Scientist: The target is a eukaryotic CipC-like antibiotic response protein, and the site is a mostly helical surface with adjoining loops. Our binder is a nanobody.

Target sequence: MFDEHQDSYNQVYSEEEHEGHFSHELLAGGASFFAMKEWEKRQRSEGKEVDHAFAKEMIAGIAGGEIDKLVETKGLDYIDTERAKQEARDQIDRHYDNTYGNSDNWSPNNDSPYANY

Starting nanobody: QVQLQESGGGLVQAGGSLRLSCAASGSIYGIIIMGWYRQAPGKEREQVAGINPLGLTEYADSVKGRFTISRDNDTVYLQMNSLKPEDTAVYYCAALDITPSGNPRDLVYWGQGTQVTVSS

The predicted pose of the binder on its target:
Amino acid sequence: MFDEHQDSYNQVYSEEEHEGHFSHELLAGGASFFAMKEWEKRQRSEGKEVDHAFAKEMIAGIAGGEIDKLVETKGLDYIDTERAKQEARDQIDRHYDNTYGNSDNWSPNNDSPYANY
Amino acid sequence: QVQLQESGGGLVQAGGSLRLSCAASGSIYGIIIMGWYRQAPGKEREQVAGINPLGLTEYADSVKGRFTISRDNDTVYLQMNSLKPEDTAVYYCAALDITPSGNPRDLVYWGQGTQVTVSS
Repeated sequence: MFDEHQDSYNQVYSEEEHEGHFSHELLAGGASFFAMKEWEKRQRSEGKEVDHAFAKEMIAGIAGGEIDKLVETKGLDYIDTERAKQEARDQIDRHYDNTYGNSDNWSPNNDSPYANY
Repeated sequence: QVQLQESGGGLVQAGGSLRLSCAASGSIYGIIIMGWYRQAPGKEREQVAGINPLGLTEYADSVKGRFTISRDNDTVYLQMNSLKPEDTAVYYCAALDITPSGNPRDLVYWGQGTQVTVSS
């Protein structure tokens, strides 16, 4: 949600943050990790197995929403949102398969890889 | 607020090694990126290395093959091998914490810096 006074404020801080730019790939992976953790927490509470392709799509949706929010804070307005979202899908695909690829479906009965996060 | 504290800097001869550490503390919500930046006198700050929680690492071309970034929870390390005088700089730790939106400075935190000096 926009605020006209916020725009002026963010302009000043954007100039100072040029020195600390993060790559699209680093940001996408951060958003993807957040999305996987949040998705898994929610899905465990529902107690149902989920098809891997459907799980990946849901996680990608959460990651895309987080990328939109991070870019909208104006400290990351140098980020190409579409590029970051595509990179997030790619990283989700690889990480998901590395974590859950030994099963036919995602199952809430397996131990959470994010229990300490 | 998140506080970042670097350590491990110092004076080393060319060809030597140093290991930098950076520990995050304070009101951490969820750090999703950590990285190392450096600034030599008269130059702009540049990224040296970055890491995300999925294990993706990135390096400046000038340090590839010599530096290794790693992360253990909210602590990030930079192993610097085969050091050159060109690596002389103040090294800063940076972290992006995923917090409620609003103020861009609440999203990115910086350490105070640790000096690395490589003598020839």

How do they meet?

Colleague: The structures and outcomes are all computed, with no affinity measurements behind them. Numbering runs sequentially along each chain, without an antibody scheme. Of the binder's three CDR loops, CDR1 sets Ile33 against target Phe22, Leu26 and Leu27. CDR2 lies along the helix bearing target Gly29 and Phe33, and CDR3 reaches target Phe22, Phe34 and Glu66.

Scientist: What happens with I33W and L54Y in the binder?

Colleague: The pair is predicted to bind far worse. Binder Ile33 loses its compact shape, while Leu54 in CDR2, which meets target Gly29, Phe33 and His95, also grows. Crowding is plausible, but the variant has no reliable pose to show where the trouble lies.

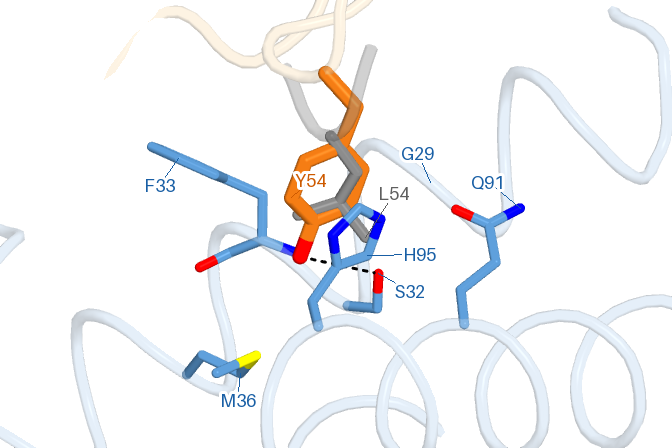
L54Y near target Gly29, Phe33 and His95, with the old side chain gray, the new one orange and target residues blue. In every panel, a dashed line is a polar contact in that particular model; the text goes by what most predictions agree on, which may be fewer bonds.

Scientist: And G50E, N52E and R105N?

Colleague: Predicted affinity decreases sharply. In the baseline, binder Gly50 grazes target Leu26, binder Asn52 rests on target Leu26 and Gly29, and Arg105 in CDR3 has no lasting partner. Two acids may be costly beside that nonpolar surface, though the model cannot place the variant with confidence.

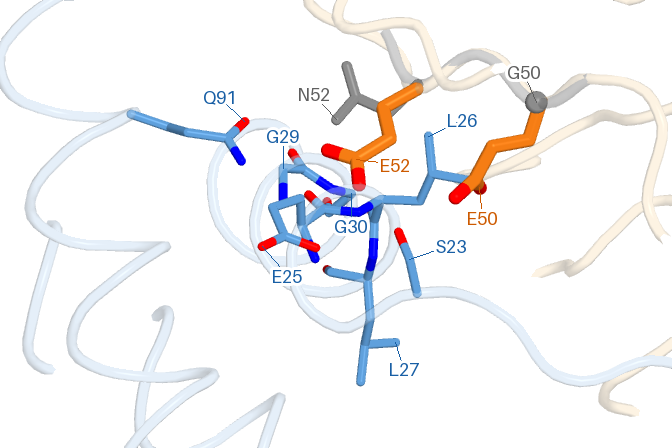
N52E and G50E overlaid on the earlier pose, near target Glu25, Leu26 and Gly29.

Scientist: What about G50R, P53L and L54K?

Colleague: That step ranks far worse. Binder Pro53 and Leu54 both lean on target Phe33 in the baseline, and no dependable arrangement emerges afterward. Long, charged side chains may suit this part of CDR2 poorly, but the three effects cannot be separated.

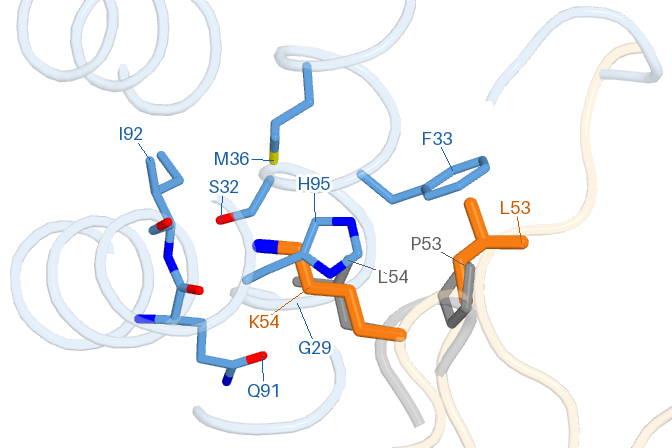
L54K and P53L overlaid on the earlier pose, near target Gly29, Phe33 and His95.

Scientist: How does N52D fare alone?

Colleague: It is far less likely to bind, by the model, and its placement is uncertain. Aspartate is about the size of asparagine, so charge or lost hydrogen-bond donation is a likelier cause than bulk. Against target Leu26 and Gly29, a carboxylate could lose its surrounding water with little in return.

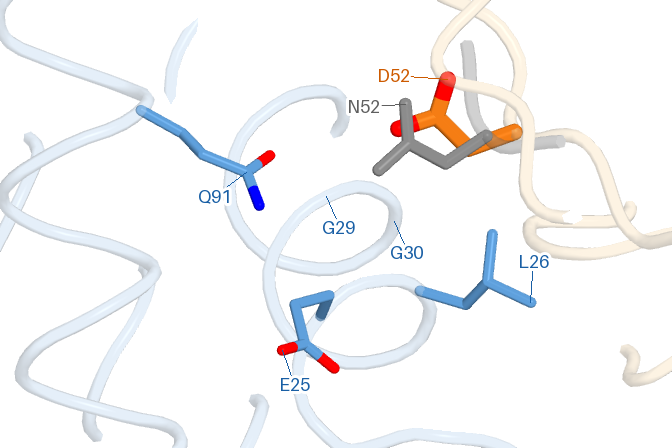
N52D beside target Glu25, Leu26 and Gly29.

Scientist: And N52R with L96I?

Colleague: These are predicted to weaken binding greatly, so the starting design remains the baseline. There, binder Asn52 lies against the target helix and Leu96 in CDR3 touches target Phe22. The new contacts cannot be trusted, but the results with glutamate, aspartate and arginine suggest that position 52 prefers something small and neutral.

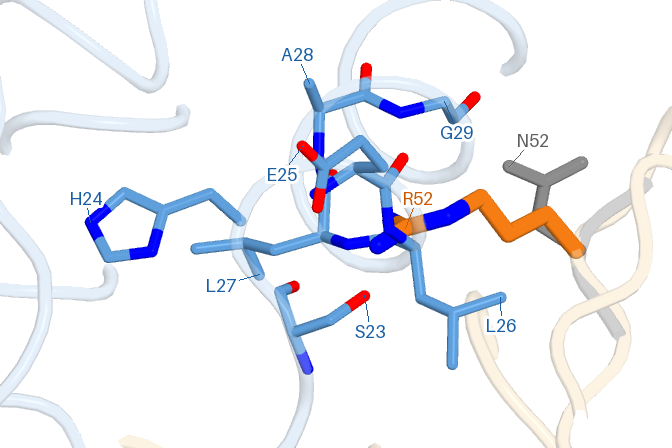
N52R overlaid on the earlier pose, near target Glu25, Leu26 and Gly29.

Scientist: What does L54F do?

Colleague: Predicted affinity increases, and this becomes the baseline. The pose adjusts, and binder Phe54 keeps leucine's contacts with target Gly29, Phe33 and His95 while adding Ser32 and Met36. A broad, nonpolar ring seems to cover this patch more fully. The earlier tyrosine variant may therefore suffer from its hydroxyl, from the accompanying I33W, or both.

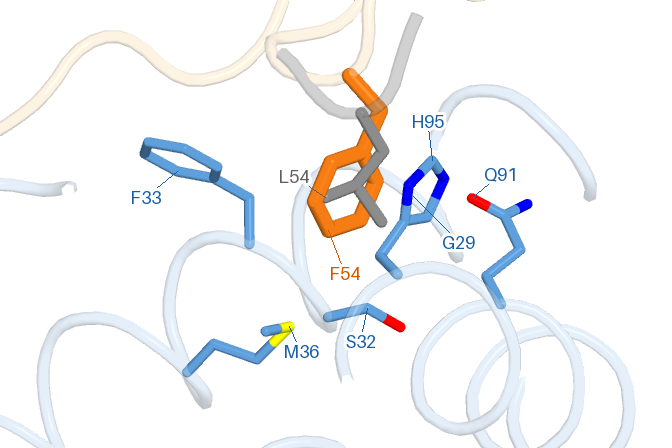
L54F among target Gly29, Ser32, Phe33, Met36 and His95.

Scientist: What comes of R105N and D106L in CDR3?

Colleague: The design ranks worse. In the new baseline, binder Arg105 touches target Thr73, and binder Asp106 forms a salt bridge with target Lys69 and a backbone hydrogen bond to Thr73. The binder shifts and these disappear, along with its Thr99 backbone bond to target Lys69. Binder Leu106 only brushes target Tyr13, probably too little to compensate.

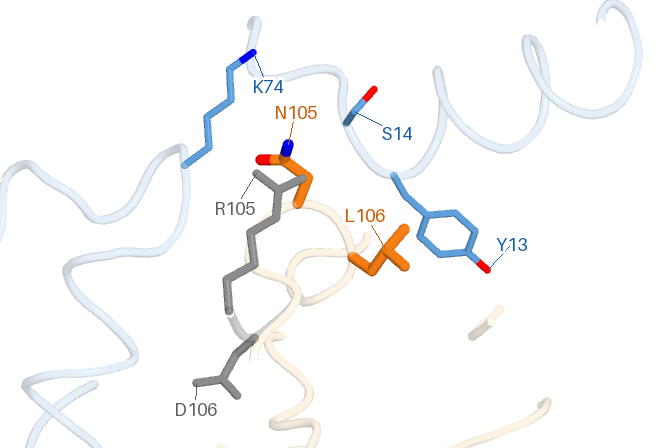
D106L and R105N near target Tyr13, Ser14 and Lys74, with the old binder overlaid on the new pose.

Scientist: How about I98R and T99N?

Colleague: This pair is predicted to bind better and is kept. Like isoleucine, binder Arg98 lies against target Phe34, but in a shifted pose it also forms salt bridges with target Glu38 and Glu66. Its hydrocarbon stem and charged tip plausibly suit a ring bordered by acids. Binder Ile32 gains target Phe34 and Leu70, while binder Asn99 gives up threonine's hydrogen bonds to target Lys69. Neither substitution can take sole credit.

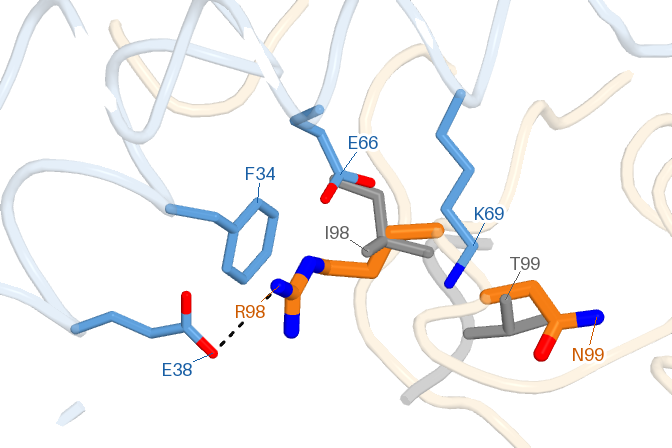
I98R and T99N beside target Phe34, Glu38, Glu66 and Lys69.

Scientist: What follows from P53G, L56N and V108L?

Colleague: Together they rank better and become the baseline. Binder Gly53 only skims target Phe33, and binder Asn56 sits more lightly than leucine on target Glu25 and Leu26, just reaching Gln91. Binder Leu108 keeps valine's contact with target Phe22, and binder Asn52 gains target Gly30. Glycine may let CDR2 settle differently, but the contacts offer no clear explanation.

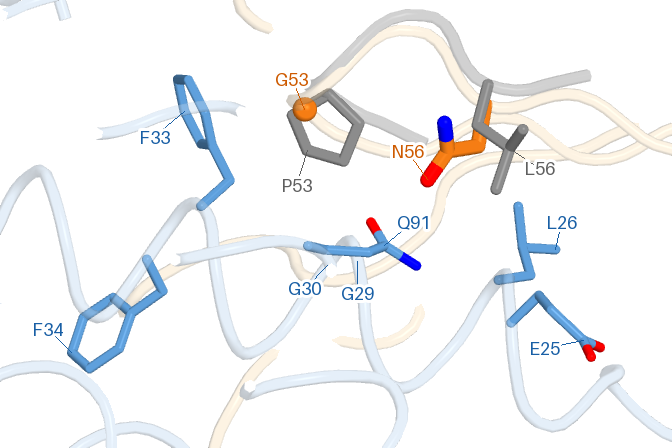
L56N and P53G near target Glu25, Leu26, Phe33 and Gln91.

Scientist: And G50S, L96I and N99T?

Colleague: Predicted affinity decreases steeply. Binder Ser50 now meets target Phe22, binder Ile96 touches target Phe22 and Leu76 where leucine touches Phe22 and Lys74, and binder position 99 stays marginal. Such modest differences do not account for so large a drop.

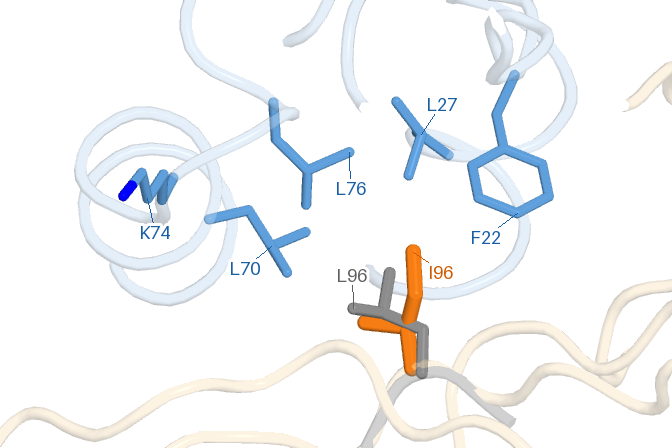
L96I among target Phe22, Lys74 and Leu76.

Scientist: What about P100L with S101P?

Colleague: They are predicted to strengthen binding, and both carry forward. Neither original CDR3 residue holds a consistent contact. Binder Leu100 now reaches target Thr73, while binder Pro101 has no partner but may stiffen the loop. Over in CDR1, binder Tyr29 gains target Phe34 and Lys37, including a backbone hydrogen bond to the lysine, so some benefit may be indirect.

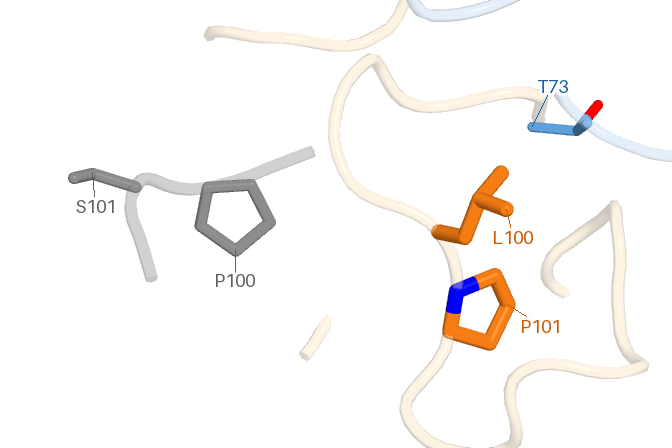
P100L and S101P near target Thr73, with the old binder overlaid on the new pose.

Scientist: How do F54I and L108A compare?

Colleague: That variant is less likely to bind, by the model. Binder Ile54 retains target Gly29, Gln91 and His95 but loses the ring's contacts with Ser32, Phe33 and Met36. Binder Ala108 falls short of target Phe22. Both substitutions remove nonpolar surface, and either could be responsible.

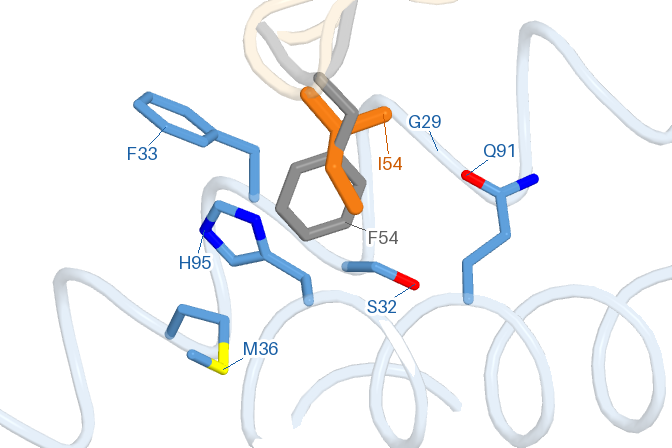
F54I among target Gly29, Ser32, Phe33, Met36, Gln91 and His95.

Scientist: And D106Y on its own?

Colleague: It is predicted to bind worse. Binder Asp106 has no stable partner in this baseline, whereas tyrosine hydrogen-bonds to target Glu66 and lies against Lys69, Leu70 and Thr73. However, the binder moves, and its Tyr29 loses target Phe34 and Lys37. The local gains apparently come at a greater cost elsewhere.

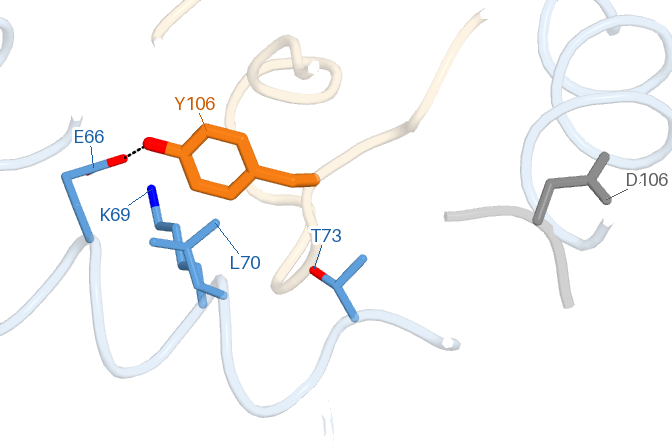
D106Y near target Glu66, Lys69, Leu70 and Thr73, with the old binder overlaid on the new pose.

Scientist: What happens with G30S, N56Q and R98I?

Colleague: This step ranks worse. Binder Ser30 in CDR1 makes firmer contact with target Phe34, and binder Gln56 preserves the hydrogen bond that Asn56 now makes to target Gln91. Binder Ile98 touches target Phe34, Glu66 and Leu70 but cannot form arginine's salt bridge to Glu66. That loss is a reasonable suspect, consistent with the earlier I98R step, though neither isolates it.

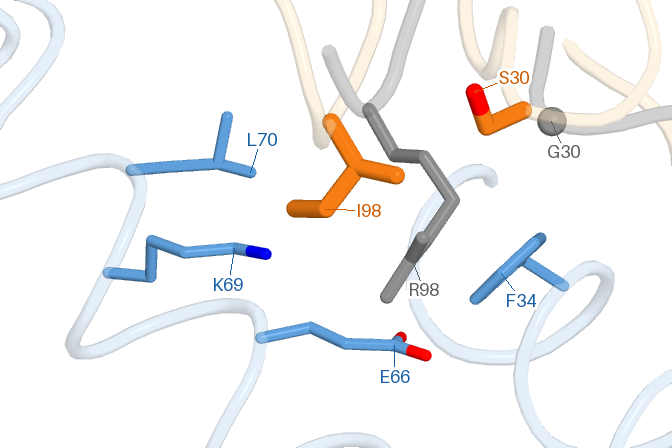
R98I and G30S beside target Phe34, Glu66, Lys69 and Leu70.

Scientist: What about I33S and N56L?

Colleague: Binding is predicted to weaken greatly. Binder Ser33 keeps target Phe22 and hydrogen-bonds to the Leu26 backbone, but loses isoleucine's packing against Leu26 and Leu27. Binder Leu56 cannot hydrogen-bond to target Gln91, and the altered pose costs binder Tyr29 its hold on target Phe34 and Lys37. The new polar contact seems a poor trade.

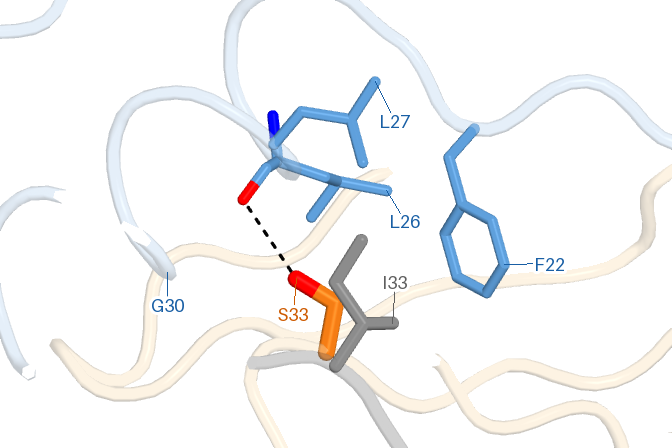
I33S beside target Phe22, Leu26, Leu27 and Gly30.

Scientist: And I32L, I33Y and D106Q?

Colleague: They rank far worse. Binder Leu32 loses target Ala31 and Leu70, and binder Tyr33 loses target Leu27. Binder Gln106 gains a backbone hydrogen bond to target Lys74, but the pose changes and binder Tyr29 loses the same partners again. The shape of the CDR1 isoleucines may matter as much as their hydrophobicity.

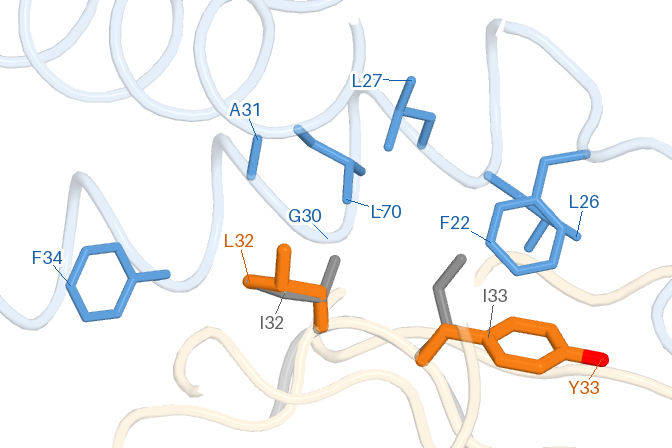
I32L and I33Y among target Phe22, Leu27, Ala31, Phe34 and Leu70.

Scientist: What do G53R and T57I do?

Colleague: They make binding far less likely, by the model. Binder Arg53 reaches target Phe33 and Tyr117, where glycine only grazes Phe33, and binder Ile57 loses threonine's faint touch on target Leu26. Binder Tyr29 again parts from target Phe34 and Lys37. The bulky arginine may displace it, though T57I could contribute too.

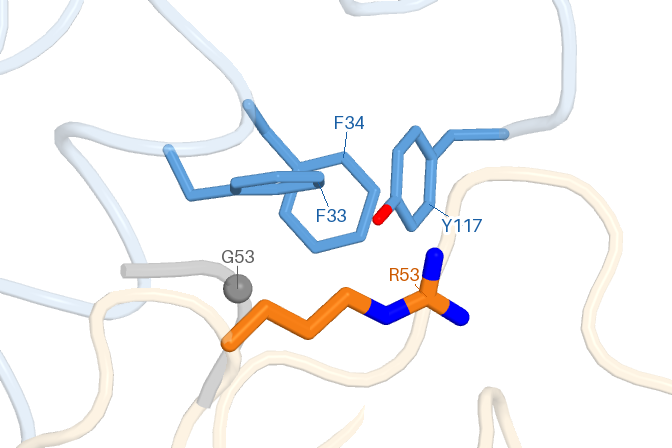
G53R near target Phe33, Phe34 and Tyr117.

Scientist: Which design is best overall?

Colleague: The one carrying P53G, L54F, L56N, I98R, T99N, P100L, S101P and V108L. It is predicted to bind far better than the start, with a confidently modelled interface.

Its sequence: QVQLQESGGGLVQAGGSLRLSCAASGSIYGIIIMGWYRQAPGKEREQVAGINGFGNTEYADSVKGRFTISRDNDTVYLQMNSLKPEDTAVYYCAALDRNLPGNPRDLLYWGQGTQVTVSS

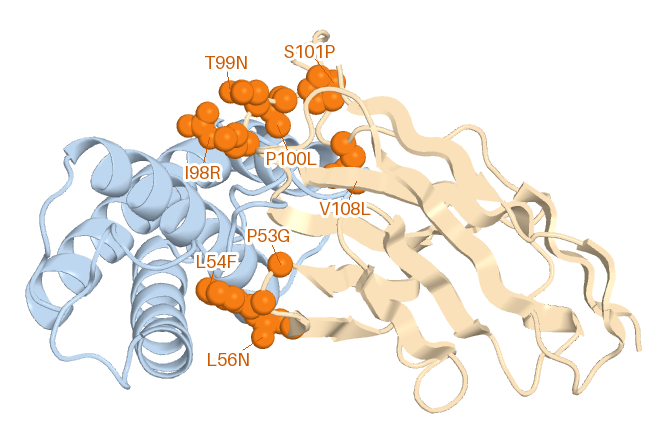
The whole final complex, with the target pale blue, the binder pale orange and side chains that differ from the start as orange spheres.

Scientist: So what does this target want from a binder?

Colleague: The predictions favor a closely fitted nonpolar core. Binder Ile33 covers target Phe22, Leu26 and Leu27, with binder Leu96 and Leu108 also against that phenylalanine. Binder Ile32 meets target Gly30, Ala31, Phe34 and Leu70. Binder Phe54, the only gain traced to a single substitution, spreads its ring across target Phe33, Met36 and His95.

Around that core, they favor matched polar groups: neutral binder Asn52 bonding to the target Leu26 backbone, binder Asn56 to target Gln91, binder Glu58 to target Ser23, and positive binder Arg98 pairing with target Glu66. They also favor keeping binder Tyr29 on target Phe34 and Lys37, and binder Leu100 on target Thr73.

The clearest thing to avoid in the binder is charge at position 52, especially aspartate. Combined substitutions also argue against replacing Gly50 or Ile33, putting bulk at 53, or shrinking 54 and 108. And as tyrosine at 106 suggests, extra contacts may lower predicted affinity when they pull the rest of the interface out of place.